A phenylalanine set in a strand, with a valine, a proline and a tyrosine close by, is the most distinctive feature of the site studied here. It offers a binder a broad greasy surface, and charged loops lie at its edge. The site belongs to CcdB, a bacterial toxin that poisons DNA gyrase, and the binder was a nanobody, a single antibody domain that reaches its target mainly through three loops, CDR1, CDR2 and CDR3.

Target, toxin CcdB: MARFDVHRDRDGSLLLDVQTDSLPYLAIRLMVPLFAIEVAPHPLIATLNPVFQFAGGEVAMMTQYAGAVPQKVLGPVLGSLAAEACAIGRALDMLITGI

Starting nanobody: QVQLVESGGGLVQPRGSLRLSCAASGFTGTPAYESWYRQAPGKEREMVSTIIIRYGVTNYSDSVKGRFTISRDNAKNTVYLHMNSLKPEDTAVYYCNARIYDGRPWGQGTQVTVSS

Here is the predicted structure of the unmutated complex.
Amino acid sequence: MARFDVHRDRDGSLLLDVQTDSLPYLAIRLMVPLFAIEVAPHPLIATLNPVFQFAGGEVAMMTQYAGAVPQKVLGPVLGSLAAEACAIGRALDMLITGI
Amino acid sequence: QVQLVESGGGLVQPRGSLRLSCAASGFTGTPAYESWYRQAPGKEREMVSTIIIRYGVTNYSDSVKGRFTISRDNAKNTVYLHMNSLKPEDTAVYYCNARIYDGRPWGQGTQVTVSS
């Protein structure tokens, strides 16, 4: 389990792990849902809701829907968005600080 | 076995209204989202509307925004598409779809025809 891992949730949605790897002992992880671009609410806010390629399609990071998820209920890891770390970091900064 | 069954299609005059229903059975748990798509002859299937169930968020394609409304009755596991101010361009087969844990099942479709 690592930051930037993408998990399948119980309802079938995708959750992006945005929690730092420096806090491995916490039982709760901060997760951000990823929606397939065709079902995501529009308009997307460019810095807040970046779009990535994942699993053969485009997904939108819905940063404003971030939530705490117990580690025990996270589903299997389907891949990683570690290559997108900068855009993910900017989205989180936009939500939290506005810059 | 998960099954989605659309109903409520038919022939309607321009500026008329219809309500489509999609009844779901065989689900274990709640889907992430449920959507309406449509496909007119010779065209690609396109998303019409989605409800994202956990957050209660709806979205619509630009072509239907302001005229169509998606809603869900959680007790009945049924999603609706309320279609108002119908145009001939809305003529298509309408499909419902859901995102569940291990798949994305589709219904068989219901025909909507808006006479010109």
């Amino acid at each position: 389990m690592a930051r930037f891992d993408v998990h399948r949730d119980r309802d079938g949605s995708l959750l992006l792990d945005v929690q730092t790897d420096s806090l491995p002992y916490l039982a709760i992880r901060l997760m951000v849902p990823l929606f397939a671009i065709e079902v995501a609410p529009h308009p997307l806010i460019a810095t807040l809701n970046p779009v990535f390629q994942f699993a053969g399609g485009e997904v939108a990071m819905m940063t404003q829907y971030a939530g705490a998820v117990p580690q025990k209920v996270l589903g299997p890891v389907l891949g990683s968005l570690a290559a997108e770390a900068c855009a993910i970091g900017r989205a989180l900064d936009m939500l939290i600080t506005g810059i | 076995q998960v099954q989605l069954v659309e109903s409520g299609g038919g022939l309607v005059q321009p500026r008329g209204s219809l309500r489509l229903s999609c009844a779901a059975s065989g689900f274990t748990g709640t889907p992430a989202y449920e959507s309406w798509y449509r496909q007119a002859p010779g065209k690609e299937r396109e998303m019409v509307s989605t409800i994202i169930i956990r957050y209660g968020v709806t979205n619509y394609s630009d072509s239907v925004k302001g005229r169509f409304t998606i809603s869900r009755d959680n007790a009945k596991n049924t999603v609706y598409l309320h279609m108002n101010s119908l145009k001939p361009e809305d003529t298509a087969v309408y499909y419902c779809n859901a995102r569940i844990y291990d798949g994305r099942p589709w219904g068989q479709g219901t025909q909507v025809t808006v006479s010109s």

Every structure and every binding outcome described here was computed by a structure prediction model, and none was measured in a laboratory. Residues are numbered sequentially along each chain as shown.

The phenylalanine is target Phe35. In the starting design, binder Ile52 and Tyr55, both in CDR2, lay against it, and Tyr55 also reached target Pro33 and Tyr65. Nearby, binder Tyr33 and Thr50 covered target Val39, while Val57 and Asn59 sat on target Pro41. Asn59 also hydrogen-bonded to the backbone of target Ala40. The charged edge was held by binder Arg54, in a salt bridge with target Asp9 and Asp11, and by binder Arg104, paired with target Glu38. In CDR3, binder Tyr101 lay along target Arg8, Asp9 and Arg10. In CDR1, binder Ala32 made a backbone-to-backbone hydrogen bond with target Asp11. Each round below applied one or two substitutions to the best design so far.

The first round tested p.Thr30Ile in CDR1. It was computed to be neutral, and the starting design was kept. Binder Thr30 had only grazed target Asp11, and the isoleucine did the same. A side chain so far out on the rim probably had little to gain from added grease.

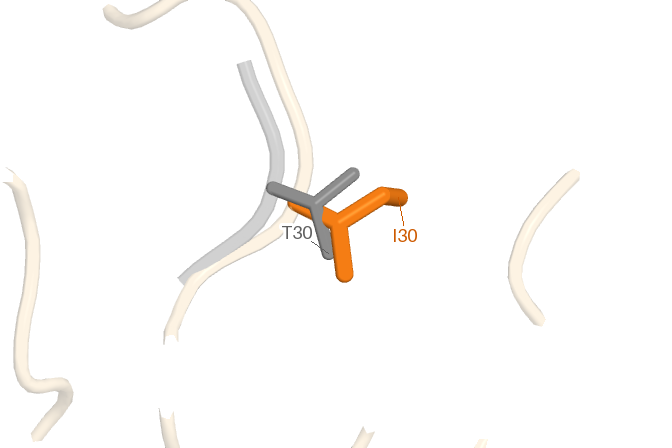
Close-up of p.Thr30Ile, with the old side chain in gray and the new one in orange; target residues are drawn in blue where close enough, and none is here. Dashes in these pictures mark polar contacts in a single prediction; a bond that most other predictions lack is treated as absent in the text.

Next came p.Tyr33Met + p.Ser35Phe, also in CDR1. The pair was computed to be strongly unfavorable, so the starting design stayed in place. Tyr33 had covered target Val39, which Ser35 touched only lightly. With both changed, the model found no placement it could trust, so the new contacts cannot be read. Swapping a small serine for a bulky phenylalanine may have crowded the loop, but the two effects cannot be separated.

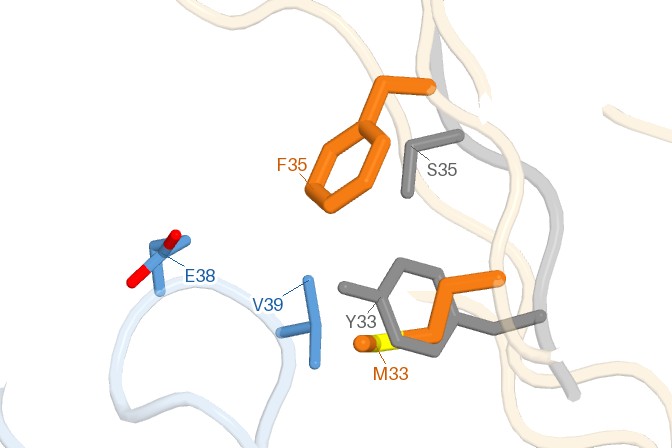
Close-up of p.Tyr33Met + p.Ser35Phe, with target Glu38 and Val39.

The third round combined p.Tyr33Lys in CDR1 with p.Asn59Leu in CDR2, a pair computed to be strongly unfavorable and not carried forward. Before the change, Tyr33 rested on target Val39, while the Asn59 side chain bonded to the backbone of target Ala40 and lay on Pro41. The variant had no reliable pose. Leucine cannot form the hydrogen bond that asparagine made, which may have contributed alongside the lysine.

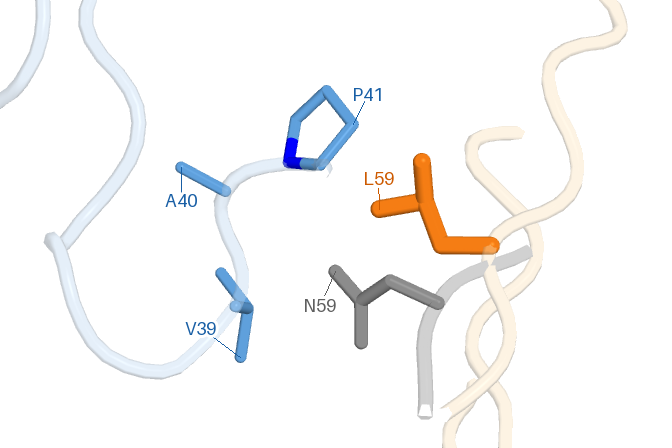
Close-up of p.Asn59Leu, with target Val39, Ala40 and Pro41.

In p.Tyr33Phe + p.Arg104Tyr, the second substitution fell in CDR3. The outcome was computed to be unfavorable, though less severely than in the previous round, and the starting design remained the best. Phe33 still covered target Val39, as the tyrosine had. Tyr104, however, made no steady contact, where Arg104 had formed a salt bridge with target Glu38. The loss of that charge pair is the likelier cause, although the round did not test it alone.

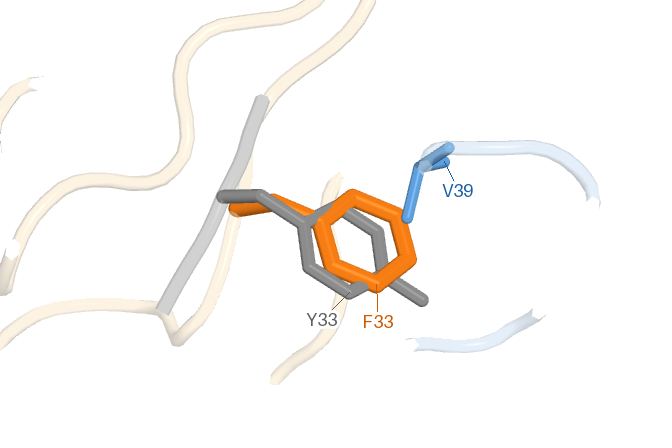
Close-up of p.Tyr33Phe, with target Val39.

The fifth round, p.Tyr33Arg + p.Asn59Tyr, was computed to be strongly unfavorable, and the best design so far did not change. The positions were those of the third round: Tyr33 against target Val39, and Asn59 bonded to the backbone of target Ala40 beside Pro41. Again no dependable pose emerged. A charged arginine is a poor match for a valine, which may explain part of the result, but the tyrosine at 59 could equally have mattered.

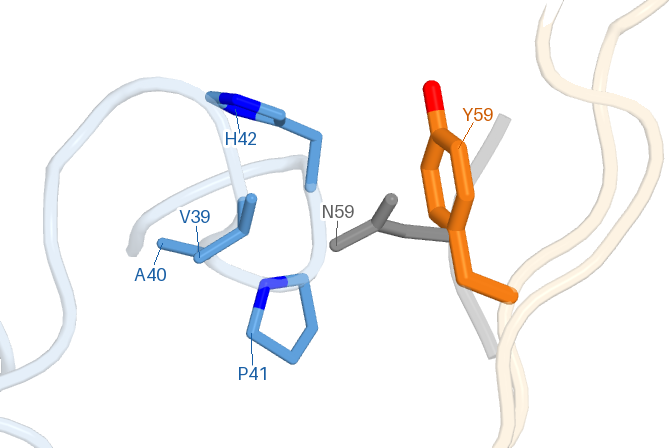
Close-up of p.Asn59Tyr, with target Val39, Ala40, Pro41 and His42.

Two aromatic residues were replaced in p.Tyr55Asn + p.Tyr101Asp, one in CDR2 and one in CDR3. This was computed to be strongly unfavorable, and the starting design was retained. Tyr55 had covered target Pro33, Phe35 and Tyr65, and Tyr101 had lain along Arg8, Asp9 and Arg10. The model could not place the variant with confidence. Both new side chains were smaller and lacked an aromatic ring, so a loss of greasy contact is a reasonable inference.

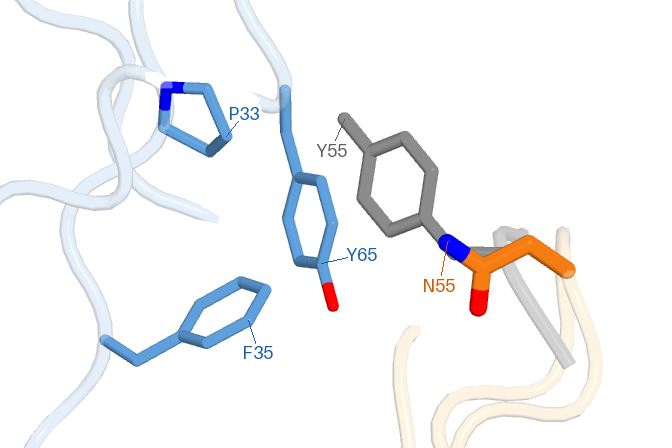
Close-up of p.Tyr55Asn, laid onto the earlier design's pose, with target Pro33, Phe35 and Tyr65.

The same two positions were then given p.Tyr55Trp + p.Tyr101Phe. The pair was computed to be favorable, and it became the new best design so far. Trp55 kept the tyrosine's contacts with target Pro33, Phe35 and Tyr65 and added Ser13 and Leu15. Phe101 kept Arg8, Asp9 and Arg10 and added Pro76. Small gains appeared elsewhere too, with binder Ala32 reaching target Gly12, Ile52 reaching Val39 and Val57 reaching Tyr65. The larger ring of tryptophan probably helped to cover more of the greasy surface, though the share owed to each substitution is unknown.

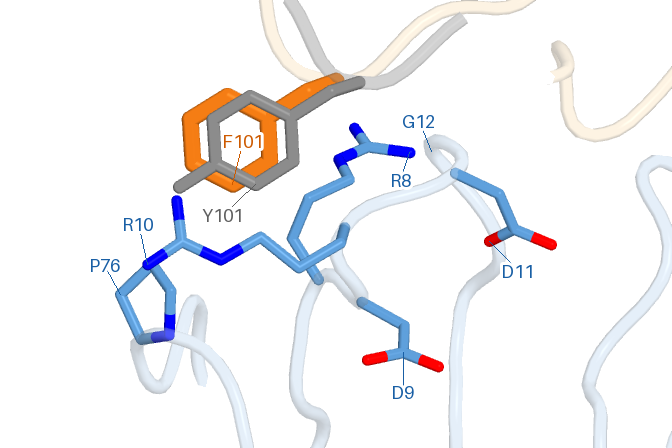
Close-up of p.Tyr101Phe, with target Arg8, Asp9, Arg10, Asp11, Gly12 and Pro76.

Prolines entered CDR1 in p.Ala32Pro + p.Ser35Pro, which was computed to be strongly unfavorable and was set aside. Ala32 had bonded backbone to backbone with target Asp11 and lain against Gly12 and Ser13, while Ser35 only brushed Val39. No trustworthy pose was found. Proline has no backbone N–H to offer and restricts the chain, so either substitution might have disturbed the loop.

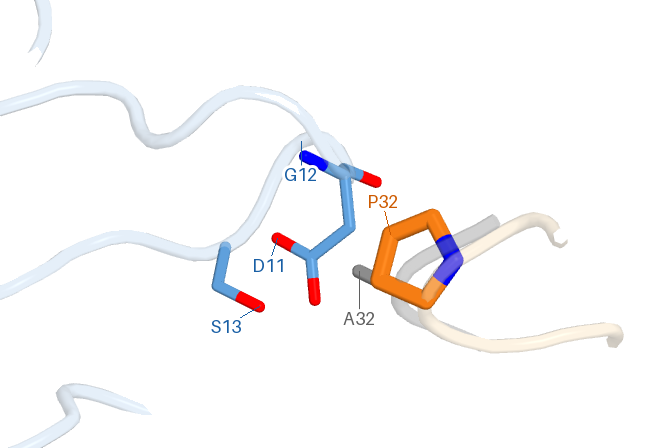
Close-up of p.Ala32Pro, laid onto the earlier design's pose, with target Asp11, Gly12 and Ser13.

Two CDR2 substitutions followed, p.Thr50Ile + p.Val57Gln. Together they were computed to be strongly unfavorable, leaving the best design so far as it was. Thr50 had sat on target Val39, and Val57 on Pro41 and Tyr65. The variant's pose was too uncertain to interpret. Glutamine is polar, which suits a greasy patch less well than valine does, but the isoleucine at 50 may also have played a part.

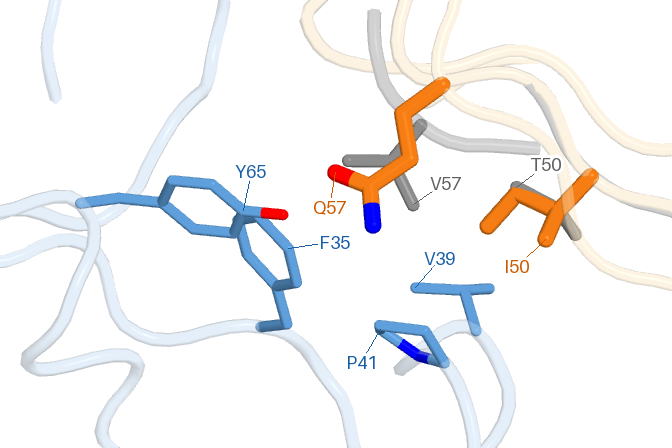
Close-up of p.Thr50Ile + p.Val57Gln, laid onto the earlier design's pose, with target Phe35, Val39, Pro41 and Tyr65.

With p.Val57Thr + p.Phe101His, the result was computed to be strongly unfavorable, and the substitutions were dropped. This time the contacts could be read. Thr57 only grazed target Pro41 and Tyr65, where valine had lain firmly against them, and His101 had only light touches around Arg8, Arg10 and Pro76 in place of phenylalanine's close fit. Binder Ile52 also lost target Val39. Both new side chains were more polar than the old, which may be why the contacts loosened.

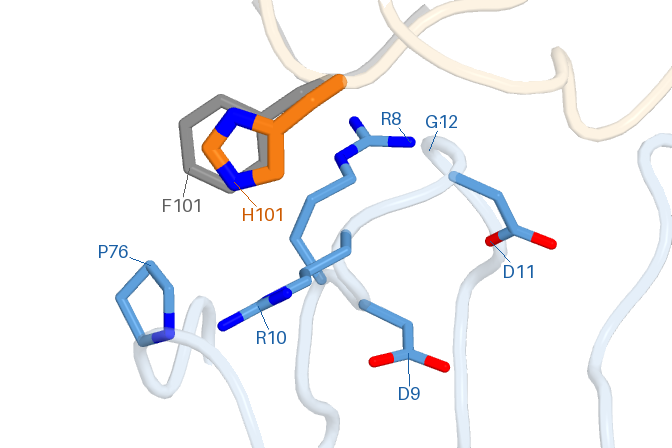
Close-up of p.Phe101His, with target Arg8, Asp9, Arg10, Asp11, Gly12 and Pro76.

The next pair, p.Glu34Ser + p.Ile52Phe, joined a CDR1 position to a CDR2 one. It was computed to be favorable and was carried forward as the new best design so far. Neither Glu34 nor Ser34 made steady contact with the target. Phe52 lay against target Phe35 and Val39, just as Ile52 had, so the list of contacts does not account for the gain. An aromatic ring facing target Phe35 may have helped, but the serine cannot be ruled out as the source.

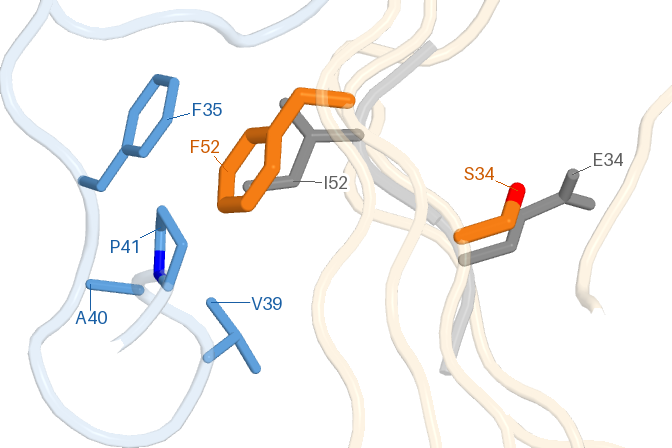
Close-up of p.Glu34Ser + p.Ile52Phe, with target Phe35, Val39, Ala40 and Pro41.

CDR3 alone was altered in p.Arg99Ala + p.Phe101Leu, a pair computed to be strongly unfavorable and not kept. Arg99 had lain on target Gly12, despite its positive charge being close to that of target Arg8; Ala99 merely grazed Asp11. Leu101 held on to Arg8 but lost Arg10 and Pro76, and binder Ala32 lost its packing against Asp11 and Gly12. Both replacements were smaller, so lost surface is the simplest inference.

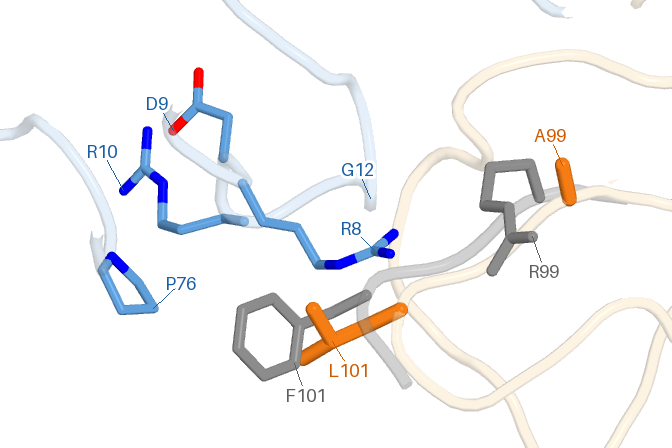
Close-up of p.Arg99Ala + p.Phe101Leu, with target Arg8, Asp9, Arg10, Gly12 and Pro76.

In p.Tyr33Val + p.Arg54His, a CDR1 and a CDR2 residue changed together. The outcome was computed to be strongly unfavorable, and the best design so far was unchanged. Tyr33 had covered target Val39, and Arg54 had bridged Asp9 and Asp11. The model reached no confident placement. Histidine carries a positive charge less reliably than arginine, which may have weakened the pairing with the two aspartates, while valine offered less bulk at 33.

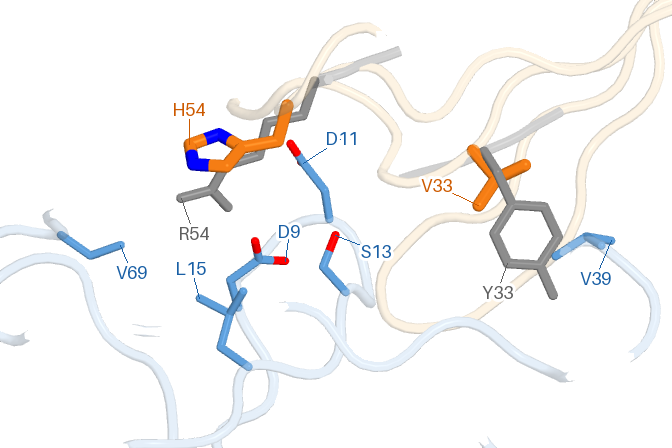
Close-up of p.Tyr33Val + p.Arg54His, with target Asp9, Asp11, Ser13, Leu15, Val39 and Val69.

CDR1 position 30 was revisited with p.Thr30Gly, computed to be neutral and not adopted. Glycine, like threonine, only skimmed target Asp11. Elsewhere, binder Val57 gained target Phe35, while Ala32 lost its packing on Asp11. Since a larger side chain here had also made no real difference, the position seems to have had little influence.

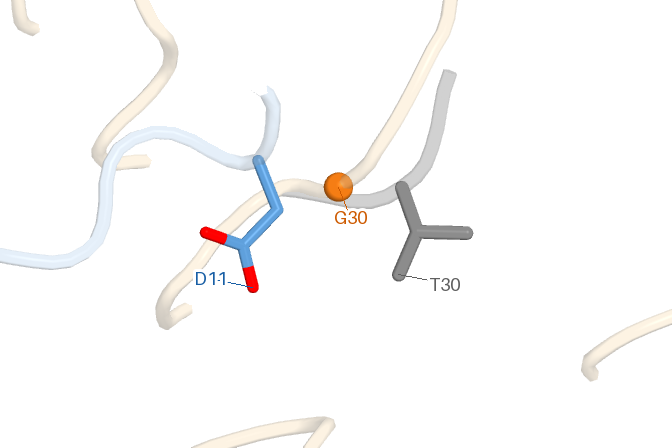
Close-up of p.Thr30Gly, with target Asp11.

The following round, p.Ser35Tyr + p.Trp55Phe, was computed to be strongly unfavorable, so neither substitution was retained. Ser35 had brushed target Val39, and Trp55 had covered Ser13, Leu15, Pro33, Phe35 and Tyr65. No pose was reliable enough to show what replaced these contacts. A bulky tyrosine at 35 may have been hard to accommodate, but the smaller ring at 55 could also have contributed.

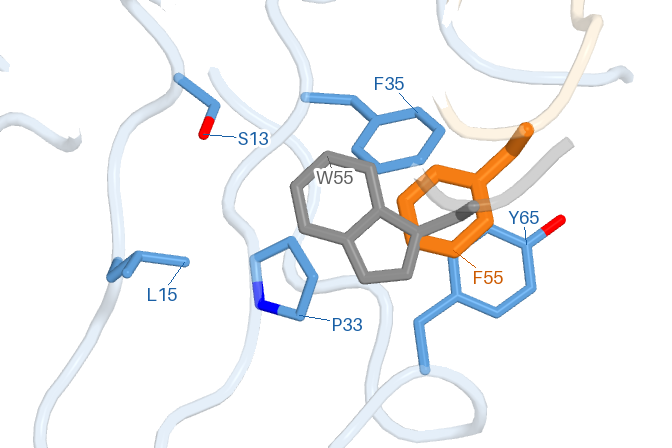
Close-up of p.Trp55Phe, with target Ser13, Leu15, Pro33, Phe35 and Tyr65.

Position 55 was then changed alone, by p.Trp55His. This was computed to be strongly unfavorable, and the tryptophan stayed. His55 still lay on target Pro33, Phe35 and Tyr65 but no longer reached Ser13 or Leu15, and a new contact between binder Phe52 and target Ala40 did not make up for it. Because nothing else was substituted, the loss can be assigned to this position. Histidine is smaller and more polar than tryptophan, which fits the reduced coverage.

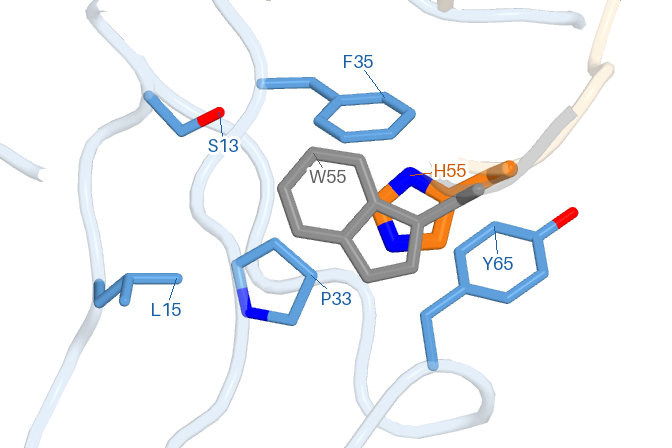
Close-up of p.Trp55His, with target Ser13, Leu15, Pro33, Phe35 and Tyr65.

Another single CDR2 substitution, p.Val57Ile, was computed to be neutral, and valine was kept. Ile57 held target Pro41 and Tyr65 as valine had, and added Phe35. The slightly larger side chain was evidently tolerated, yet the extra contact brought no predicted gain.

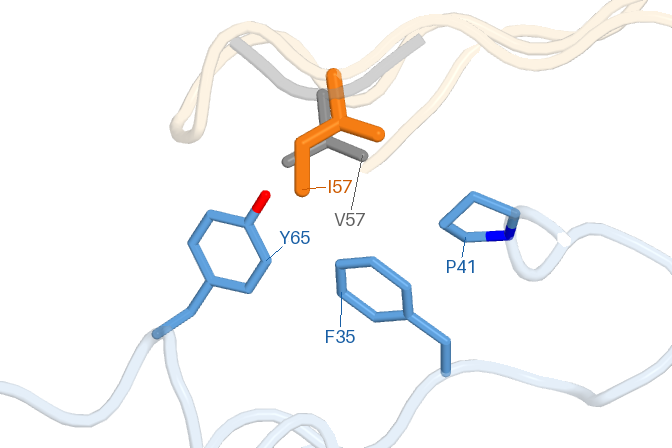
Close-up of p.Val57Ile, with target Phe35, Pro41 and Tyr65.

The round with p.Phe52Leu + p.Arg99Tyr was computed to be strongly unfavorable, and the best design so far stood. Leu52 kept target Phe35 but exchanged Val39 for Pro41. Tyr99 stayed on Gly12, as Arg99 had. The damage showed up at neighboring residues: binder Trp55 lost target Ser13 and Leu15, and Ala32 lost Gly12. Losing the aromatic ring at 52 may have loosened the greasy center, but the tyrosine at 99 is also a possible cause.

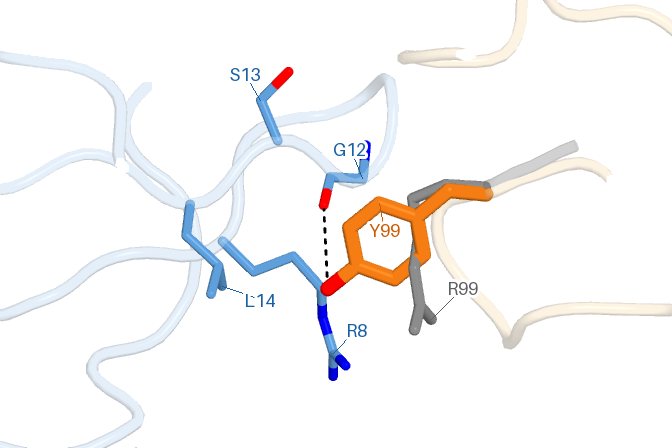
Close-up of p.Arg99Tyr, with target Arg8, Gly12, Ser13 and Leu14.

Finally, p.Ile53Pro was tried alone in CDR2. It was computed to be favorable and was taken into the design. Neither isoleucine nor proline at 53 made steady contact with the target. Binder Arg99 gained packing on target Arg8, while Ala32 lost its packing on Asp11 but kept the backbone hydrogen bond. These shifts do not clearly explain the gain; proline's stiffness may have steadied the loop, but that remains a guess.

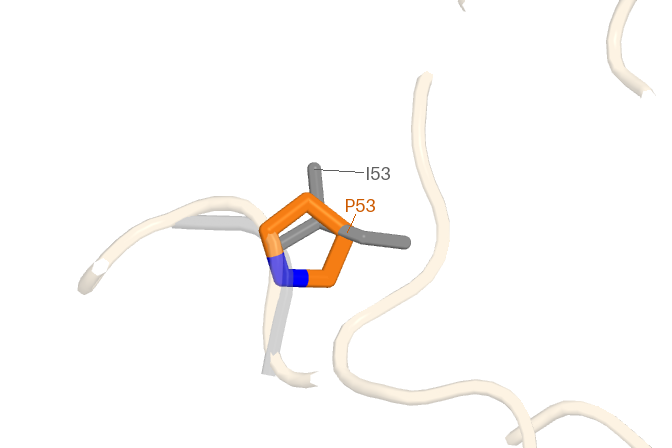
Close-up of p.Ile53Pro; no target residue is close enough to be drawn.

That last variant was the best design overall. It differed from the start by p.Glu34Ser, p.Ile52Phe, p.Ile53Pro, p.Tyr55Trp and p.Tyr101Phe, and compared with the start it was computed to be strongly favorable.

Final nanobody: QVQLVESGGGLVQPRGSLRLSCAASGFTGTPAYSSWYRQAPGKEREMVSTIFPRWGVTNYSDSVKGRFTISRDNAKNTVYLHMNSLKPEDTAVYYCNARIFDGRPWGQGTQVTVSS

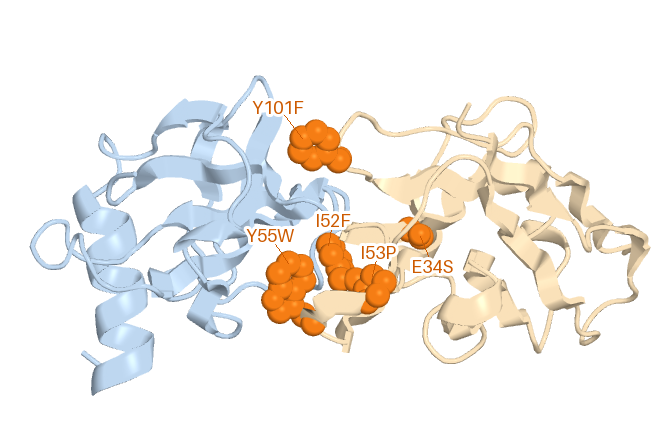
The whole final complex, with the target in pale blue, the binder in pale orange and the side chains that differ from the start as orange spheres.

What the predictions favored at this site was a broad aromatic and greasy center with charge pairs around it. The clearest position was binder 55, where a large aromatic ring covered target Pro33, Phe35 and Tyr65. Tryptophan also reached Ser13 and Leu15, and histidine in its place was strongly unfavorable on its own. Phenylalanine at 52, against target Phe35 and Val39, and at 101, against Arg8, Arg10 and Pro76, belonged to the best design, although both were tested only alongside other substitutions. At 57, a compact greasy side chain suited target Pro41 and Tyr65: valine and isoleucine were equivalent, while the polar replacements appeared only in unfavorable pairs.

Around that center, the predictions favored keeping Arg54 for target Asp9 and Asp11, Arg104 for Glu38, and Asn59 for its hydrogen bonds to the backbone of Val39 and Ala40. They also favored keeping Tyr33 and Thr50 on Val39, Ala32 beside Asp11, and Arg99 on Gly12 despite the nearby like charge of Arg8. Every replacement at these positions came in an unfavorable pair, so the importance of each one alone is likely but unproven. Ser35 belongs with them: phenylalanine, proline and tyrosine there all appeared in strongly unfavorable pairs, which advises caution about bulk or stiffness at that point. Position 30 could vary freely between the residues tried, and proline at 53 helped without touching the target. The things to avoid, then, are small or polar side chains over the greasy center, the loss of a charged partner at the rim, and changes to several contact residues at once, which make any failure hard to interpret.